Scientist: The target is the RNA-binding protein Hfq from an unclassified cyanobacterium, possibly a single domain of it: MELSPGIPSVRQLQAIIREQRLIELKLVVGEVLKGQLVWQDNLFLNLRSEGQSYMVSRLAIAYIQLL

The starting design is a minibinder of 91 residues: SGKSSLDSARETAPATIREYLAAGASKEETIKALKAFRKLFKRAGSVKVPEGASPKEKARLWKEYQKEVDKIFNEGIKRAKKIYKALEAAS

A model of the two together, with the target as the first chain:
Amino acid sequence: MELSPGIPSVRQLQAIIREQRLIELKLVVGEVLKGQLVWQDNLFLNLRSEGQSYMVSRLAIAYIQLL
Amino acid sequence: SGKSSLDSARETAPATIREYLAAGASKEETIKALKAFRKLFKRAGSVKVPEGASPKEKARLWKEYQKEVDKIFNEGIKRAKKIYKALEAAS
């Protein structure tokens, strides 16, 4: 799966979750998180990073990259 | 890496005051900036969550995060007002 520039679609994110792809999330407030997506809903993405689970607001995401 | 959105907010509030003061900004401009950051962090953040958290627990953790963001920036606004009052008295 190839990601276009910008924020992936819900379907692309579901594929990332299913395939357990390692990703990088850049947050608009400057944080960078690396890990695997576990689930998503209409408001949040759940990222597992270094043994910690994060609920990340979709509005916080500046970009997502496959690693 | 390990820095949370709350950690970022805790750094941003005092940094905003320092930067706006250094730039010669008015009290009103500085408070407006703090309010804008409060709004941003309340909408756009990340929160640590236990594995398997229920929808109720997720909503609770998000609300608690928003309350903490409010505390951080409201204290920043209060501090900015005190600083600008002290500057006016010294002029």
């Amino acid at each position: 799966m190839e990601l276009s520039p910008g924020i992936p679609s819900v379907r692309q994110l579901q594929a990332i979750i299913r395939e357990q792809r390692l990703i990088e999330l850049k947050l608009v407030v400057g944080e960078v998180l690396k890990g695997q997506l576990v689930w998503q809903d209409n408001l949040f993405l759940n990222l597992r990073s270094e043994g910690q689970s994060y609920m990340v607001s979709r509005l916080a995401i500046a970009y997502i990259q496959l690693l | 890496s390990g820095k949370s959105s709350l950690d970022s907010a805790r750094e941003t509030a005092p940094a905003t005051i320092r930067e706006y003061l250094a730039a010669g900004a008015s009290k009103e401009e500085t408070i407006k900036a703090l309010k804008a950051f409060r709004k941003l962090f309340k909408r756009a953040g990340s929160v640590k969550v236990p594995e398997g958290a229920s929808p109720k627990e997720k909503a609770r953790l998000w609300k608690e995060y928003q309350k903490e963001v409010d505390k951080i920036f409201n204290e920043g606004i209060k501090r900015a007002k005190k600083i600008y009052k002290a500057l006016e008295a010294a002029s």

How does it sit?

Colleague: Every structure and outcome here is computed, and none is measured. Binder residues 45 to 49 run alongside a target strand, pairing backbones with its Ser57, Met55 and Ser53. The binder's first helix hydrogen-bonds to target Glu31, its second leans on target Val29, and its third covers target Trp39, Phe44 and Met55.

Scientist: What does Ala44→Ser do?

Colleague: The modelled interface deteriorates. Either residue, in the loop before the binder's strand, touches target Ala60, but binder Val49 loses its packing against target Ser53 and Tyr54. A hydroxyl may be poorly suited to this nonpolar spot.

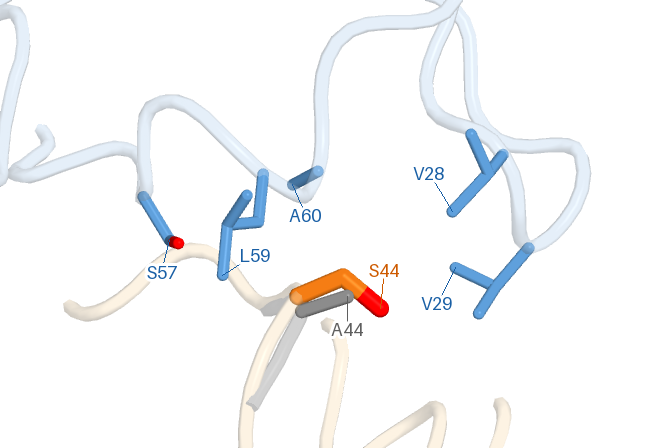
Ala44→Ser near target Val28, Leu59 and Ala60, with the old side chain gray, the new one orange and target residues blue. Each close-up shows one of several predicted models, with close polar atoms joined by dashes; the text counts only contacts that most of the models share.

Scientist: And Lys48→Val?

Colleague: That improves the modelled interface, so this mutant becomes the template, the design that further edits build on. Both side chains lie against target Gln52 and Tyr54. Elsewhere, binder Ala44 gains target Leu59, while binder Val49 loses target Tyr54. Valine's branched side chain favors strands, so it may steady the binder's strand.

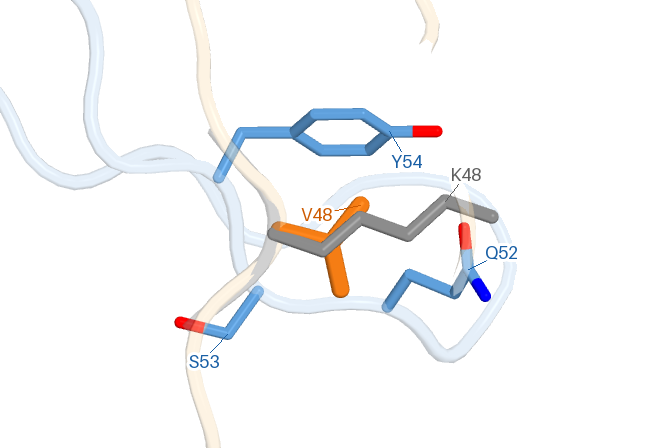
Lys48→Val beside target Gln52, Ser53 and Tyr54.

Scientist: What about Ser4→Glu/Ser5→Lys?

Colleague: The modelled interface deteriorates sharply. In the template, Ser5 of the first helix hydrogen-bonds to target Glu31, which the adjoining loop residue Ser4 only grazes. The mutant cannot be placed reliably, so its contacts are unknown, and neither edit can be singled out.

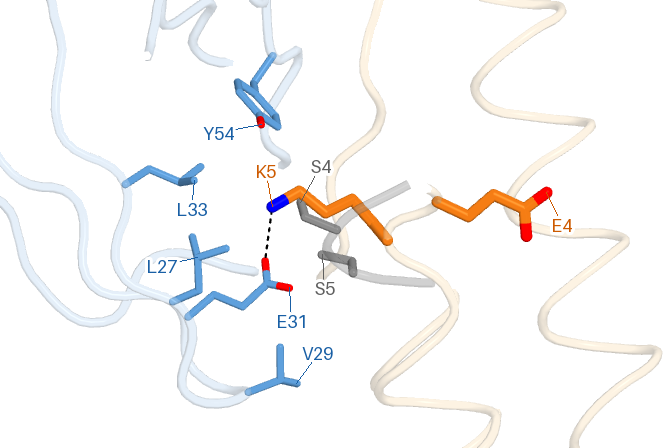
Ser4→Glu/Ser5→Lys near target Val29, Glu31 and Tyr54.

Scientist: How does Ser5→Asn fare?

Colleague: Here the modelled interface deteriorates. Serine's hydrogen bonds to target Glu31 disappear, and asparagine only brushes target Leu27 and Val29. Though also polar, it is probably too long for the same geometry.

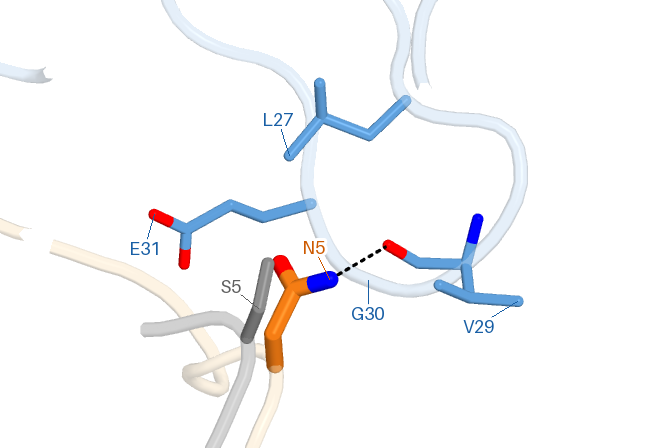
Ser5→Asn beside target Leu27, Val29 and Glu31.

Scientist: And Ser4→Lys/Gly45→Phe?

Colleague: The modelled interface deteriorates severely, leaving no dependable pose. Binder Ser4 hardly reaches target Glu31, but Gly45, just before the strand, pairs backbones with target Ser57. A ring there might obstruct that close approach, although the lysine could also contribute.

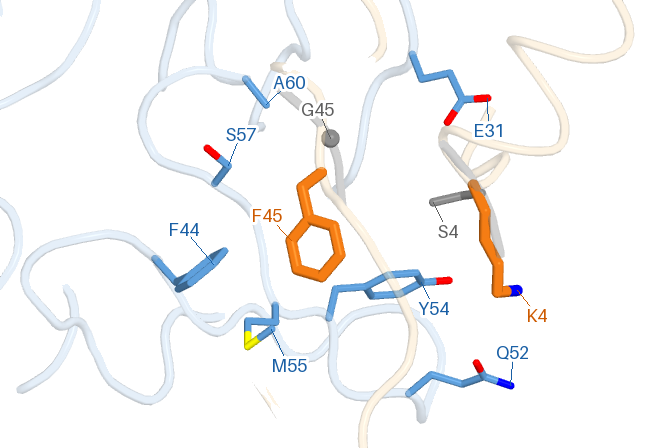
Ser4→Lys/Gly45→Phe with target Glu31, Met55 and Ser57.

Scientist: What happens with Arg43→Lys?

Colleague: The modelled interface stays about the same, and the template keeps arginine. Lysine preserves the backbone hydrogen bond from the second helix to target Ser57 but gives up contact with target Leu59, which appears dispensable.

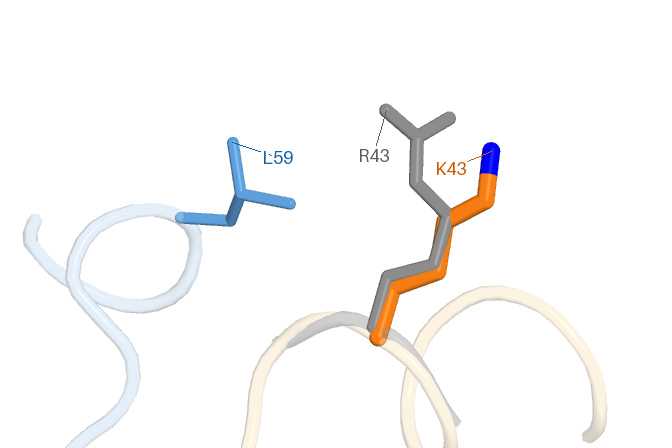
Arg43→Lys next to target Leu59.

Scientist: And Leu40→Trp?

Colleague: There is little change in the modelled interface, so leucine stays. From the second helix, tryptophan reaches target Val28 as well as Val29, and binder Ser8 also meets that Val29. However, binder Ser5 loses its bonds to target Glu31, and binder Trp62 leaves target Ser57. The gains and losses may cancel.

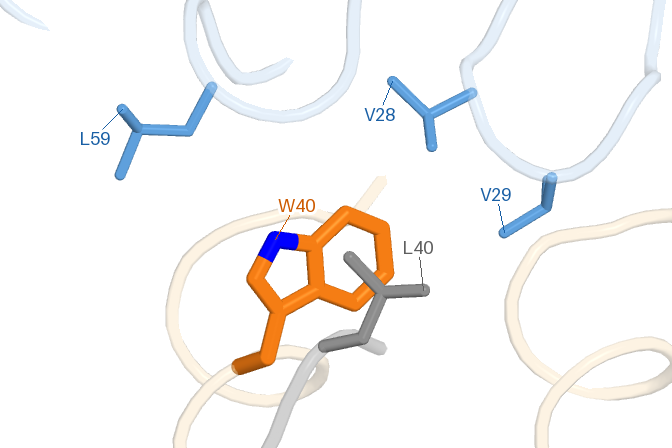
Leu40→Trp near target Val28, Val29 and Leu59.

Scientist: What does Ala44→Lys give?

Colleague: The modelled interface deteriorates. Lysine keeps alanine's contacts with target Leu59 and Ala60 and adds target Val28, but it brings a charge among nonpolar groups. Taken with the serine result, this suggests that the site disfavors polar side chains.

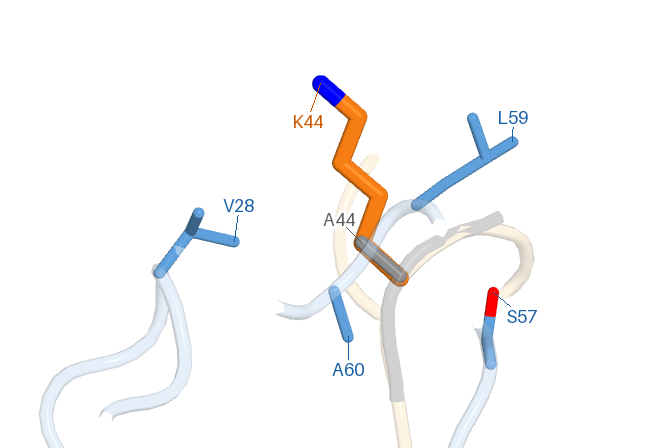
Ala44→Lys among target Val28, Leu59 and Ala60.

Scientist: How about Ser8→Tyr?

Colleague: The modelled interface improves, and the edit joins the template. Serine, on the first helix, scarcely reaches target Val29 and Glu31. Tyrosine lies across both and the intervening Gly30, and hydrogen-bonds to that glycine's backbone. Since glycine has no side chain, it plausibly leaves an open surface for the ring and its hydroxyl.

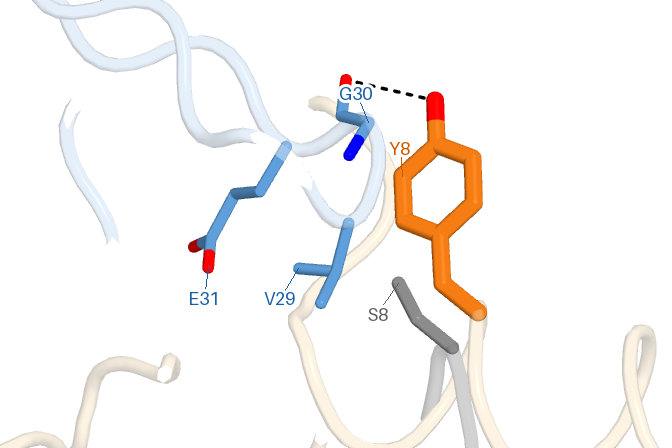
Ser8→Tyr beside target Val29, Gly30 and Glu31.

Scientist: And Ser1→Asn/Ala44→Tyr?

Colleague: With these, the modelled interface deteriorates greatly. At the binder's tip, Ser1 only skims target Glu50, whereas asparagine touches target Leu33 and hydrogen-bonds to target Ser49, Glu50 and Tyr54. Binder Tyr44 adds target Val28 and Leu59 to the Ala60 contact, while binder Tyr8 loses target Val29. The added contacts don't explain the decline. Crowding at position 44 is possible, but this pair cannot establish it.

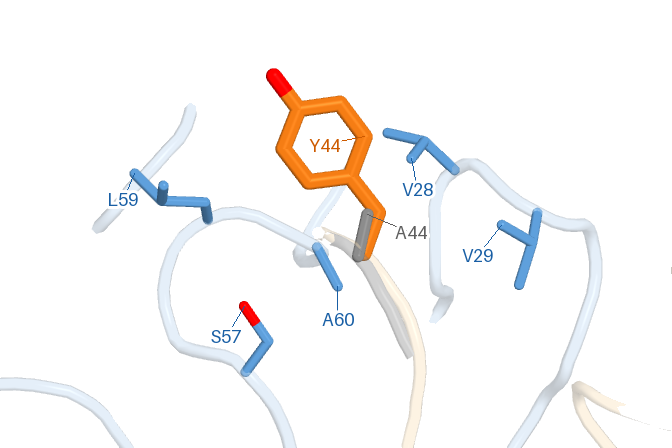
Ala44→Tyr near target Val28, Val29, Leu59 and Ala60.

Scientist: What comes of Ser5→Leu/Val48→Tyr?

Colleague: The modelled interface deteriorates steeply, and the binder's placement becomes uncertain. Leucine lacks the hydroxyl that Ser5 offers target Glu31, and tyrosine adds bulk where the binder's strand meets target Tyr54. Either or both could be responsible.

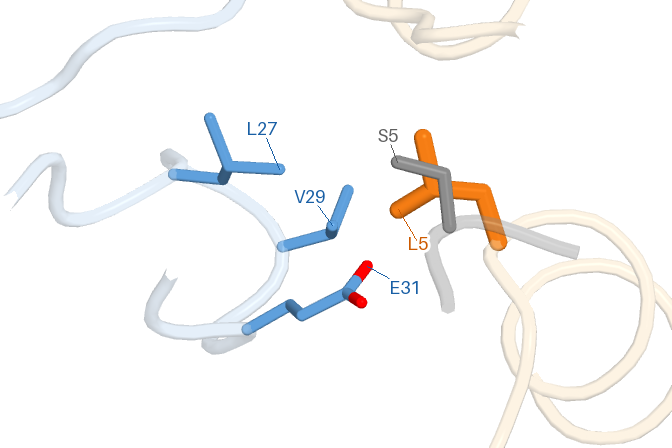
Ser5→Leu with target Leu27, Val29 and Glu31.

Scientist: And Ser4→Arg/Val47→Leu?

Colleague: This mutant's modelled interface deteriorates. Where serine makes almost no contact, arginine forms a salt bridge with target Glu31 and both packs against and hydrogen-bonds to target Tyr54. Leucine retains valine's backbone pairing and packing with target Met55. These contacts leave the result unexplained.

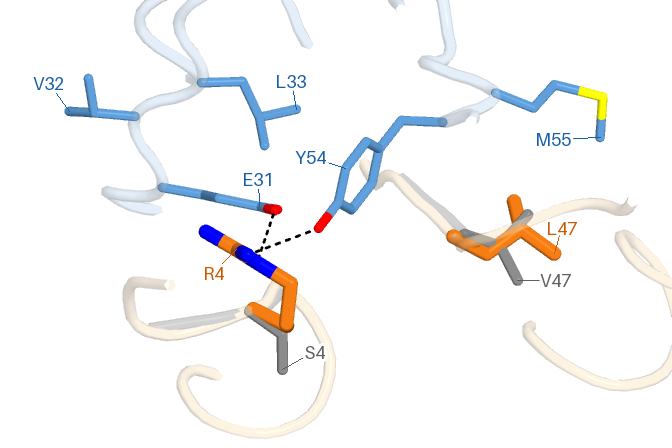
Ser4→Arg/Val47→Leu near target Glu31, Tyr54 and Met55.

Scientist: What about Glu75→Lys?

Colleague: The modelled interface is essentially unchanged, and the template stands. This part of the third helix has no lasting contact with the target, whichever charge it carries.

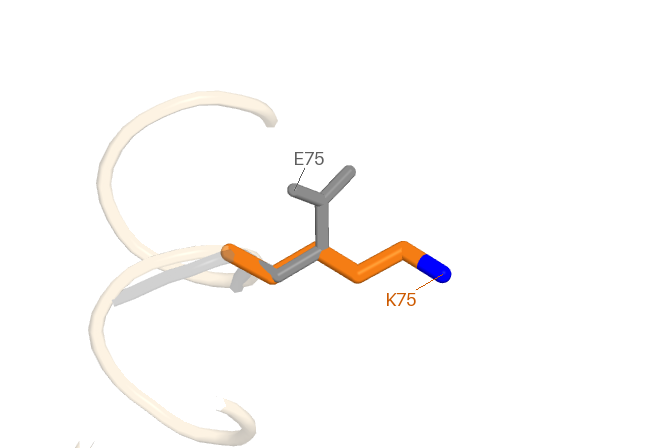
Glu75→Lys, with no target residue near enough to draw.

Scientist: How does Val48→Leu/Val49→Thr do?

Colleague: It makes the modelled interface deteriorate. Leucine touches target Gln52 in addition to Tyr54. Threonine, just past the strand, keeps the backbone bond to target Ser53 and the contact with target Met55, but no longer packs against that serine. Binder Val47 also loses its packing on Met55. A looser nonpolar fit may be the cost, though the edits aren't separated.

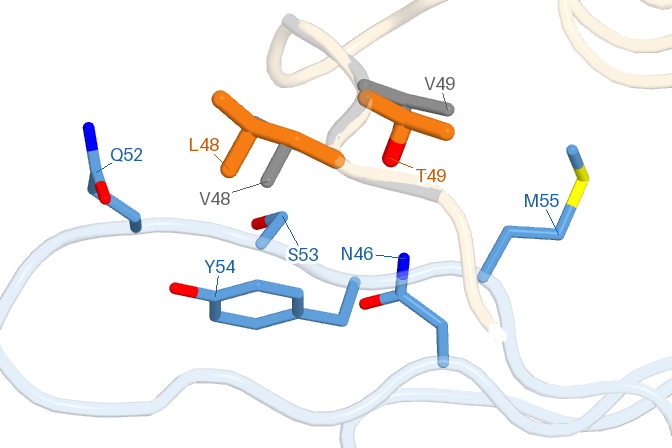
Val48→Leu/Val49→Thr along target Gln52, Ser53, Tyr54 and Met55.

Scientist: And Ala44→Tyr/Glu51→Ser?

Colleague: The modelled interface deteriorates badly, and no trustworthy arrangement emerges. Serine cannot make the salt bridge from binder loop residue Glu51 to target Arg48, and tyrosine puts bulk beside target Ala60. Both mutants carrying Tyr44 fare very poorly, which casts suspicion on it without isolating it.

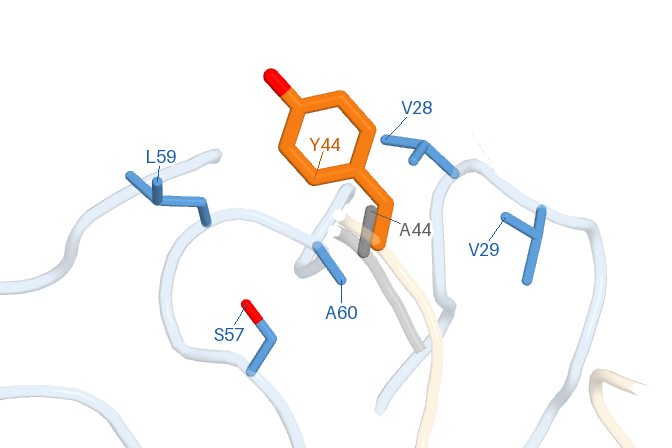
Ala44→Tyr beside target Ser57, Leu59 and Ala60.

Scientist: What does Ala22→Glu do?

Colleague: The modelled interface holds roughly level, so the edit isn't kept. Neither residue steadily touches the target from this stretch of the first helix.

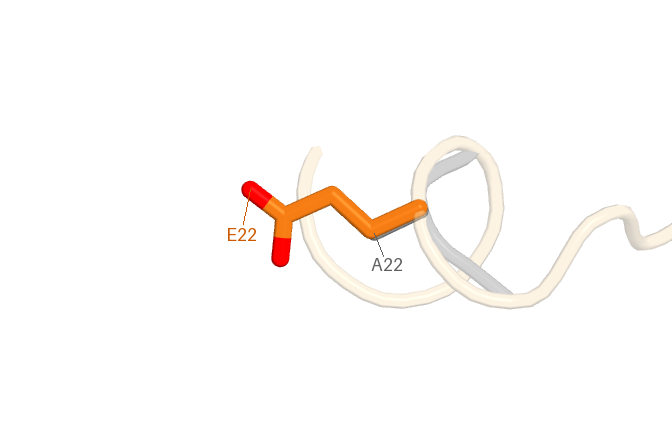
Ala22→Glu, with no target residue within drawing range.

Scientist: And Val47→Tyr/Lys58→Leu?

Colleague: The modelled interface improves, and both edits enter the template. Tyrosine keeps the backbone pairing and packing with target Met55 and extends to target Phe44. On the third helix, leucine rests on target Trp39 and Met55 as lysine does, but without a charge. Binder Trp62 loses target Ser57. The pair probably suits this aromatic, nonpolar patch better, though neither edit can take the credit alone.

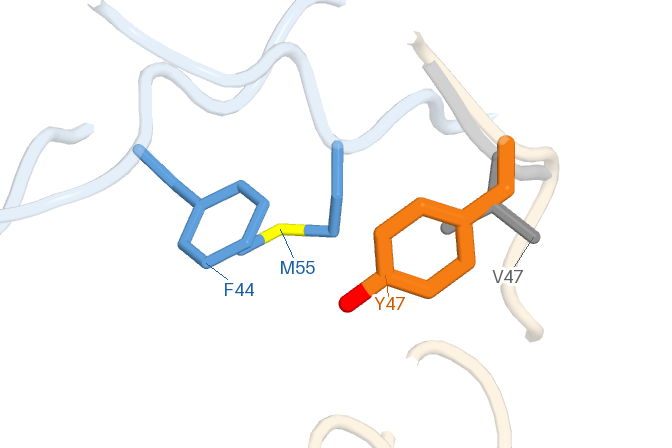
Val47→Tyr beside target Phe44 and Met55.

Scientist: What about Leu58→Phe?

Colleague: With phenylalanine, the modelled interface deteriorates. Both residues touch target Trp39 and Met55, so the contacts offer no explanation. The rigid ring may fit less well than an aliphatic chain.

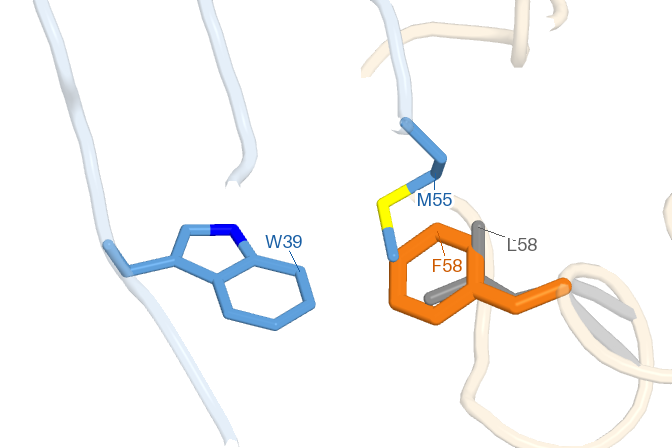
Leu58→Phe next to target Trp39 and Met55.

Scientist: And Lys3→Arg?

Colleague: The modelled interface deteriorates. In the binder's opening loop, lysine grazes target Glu31, and arginine adds only glancing contacts with target Leu33 and Tyr54. The cost seems indirect: binder Ser1 loses a backbone hydrogen bond to target Glu50, and binder Tyr8 loses both its packing on target Val29 and its bond to target Gly30.

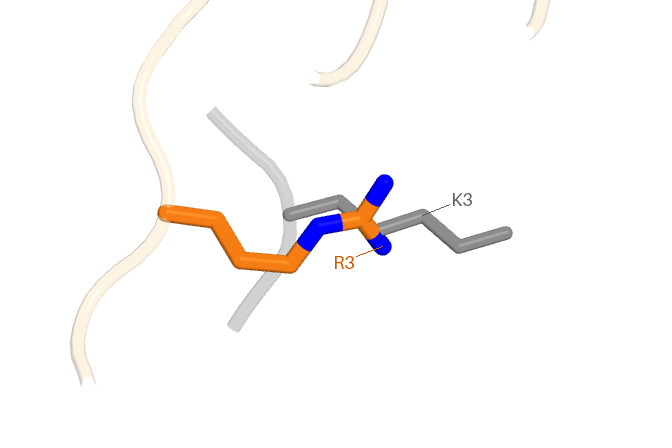
Lys3→Arg, with no target residue close enough to show.

Scientist: Which design is best overall?

Colleague: The template carrying Ser8→Tyr/Val47→Tyr/Lys48→Val/Lys58→Leu: SGKSSLDYARETAPATIREYLAAGASKEETIKALKAFRKLFKRAGSYVVPEGASPKELARLWKEYQKEVDKIFNEGIKRAKKIYKALEAAS

Its modelled interface is far better than the starting design's and is predicted with confidence.

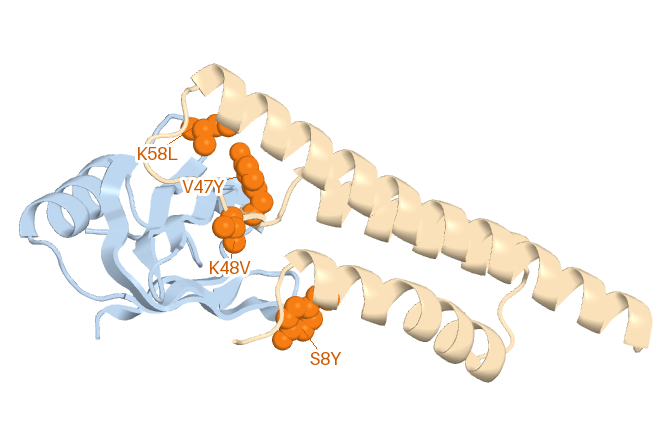
The final complex, with the target pale blue, the binder pale orange and the side chains that differ from the start as orange spheres.

Scientist: So what does this target want from a binder?

Colleague: The predictions favor backbone pairing from binder Gly45, Tyr47 and Val49 to target Ser57, Met55 and Ser53, with valine at binder position 48 against target Tyr54. They favor covering target Trp39, Phe44 and Met55 with the combination of aromatic Tyr47 and aliphatic Leu58, alongside binder Trp62. Around target Val29 to Glu31, they favor a small hydrogen-bonding serine at binder position 5 and tyrosine at 8. Binder Leu40 and Phe41 supply nonpolar packing there, and binder Glu51 pairs with target Arg48 at the strand's far end.

They argue against polar or charged replacements for binder Ala44, phenylalanine at 58 and arginine at 3. On evidence from paired edits only, they also discourage large rings at 44 and 45. Changing the charge at binder positions 22 and 75 makes little predicted difference, and extra contacts alone don't guarantee a better modelled interface.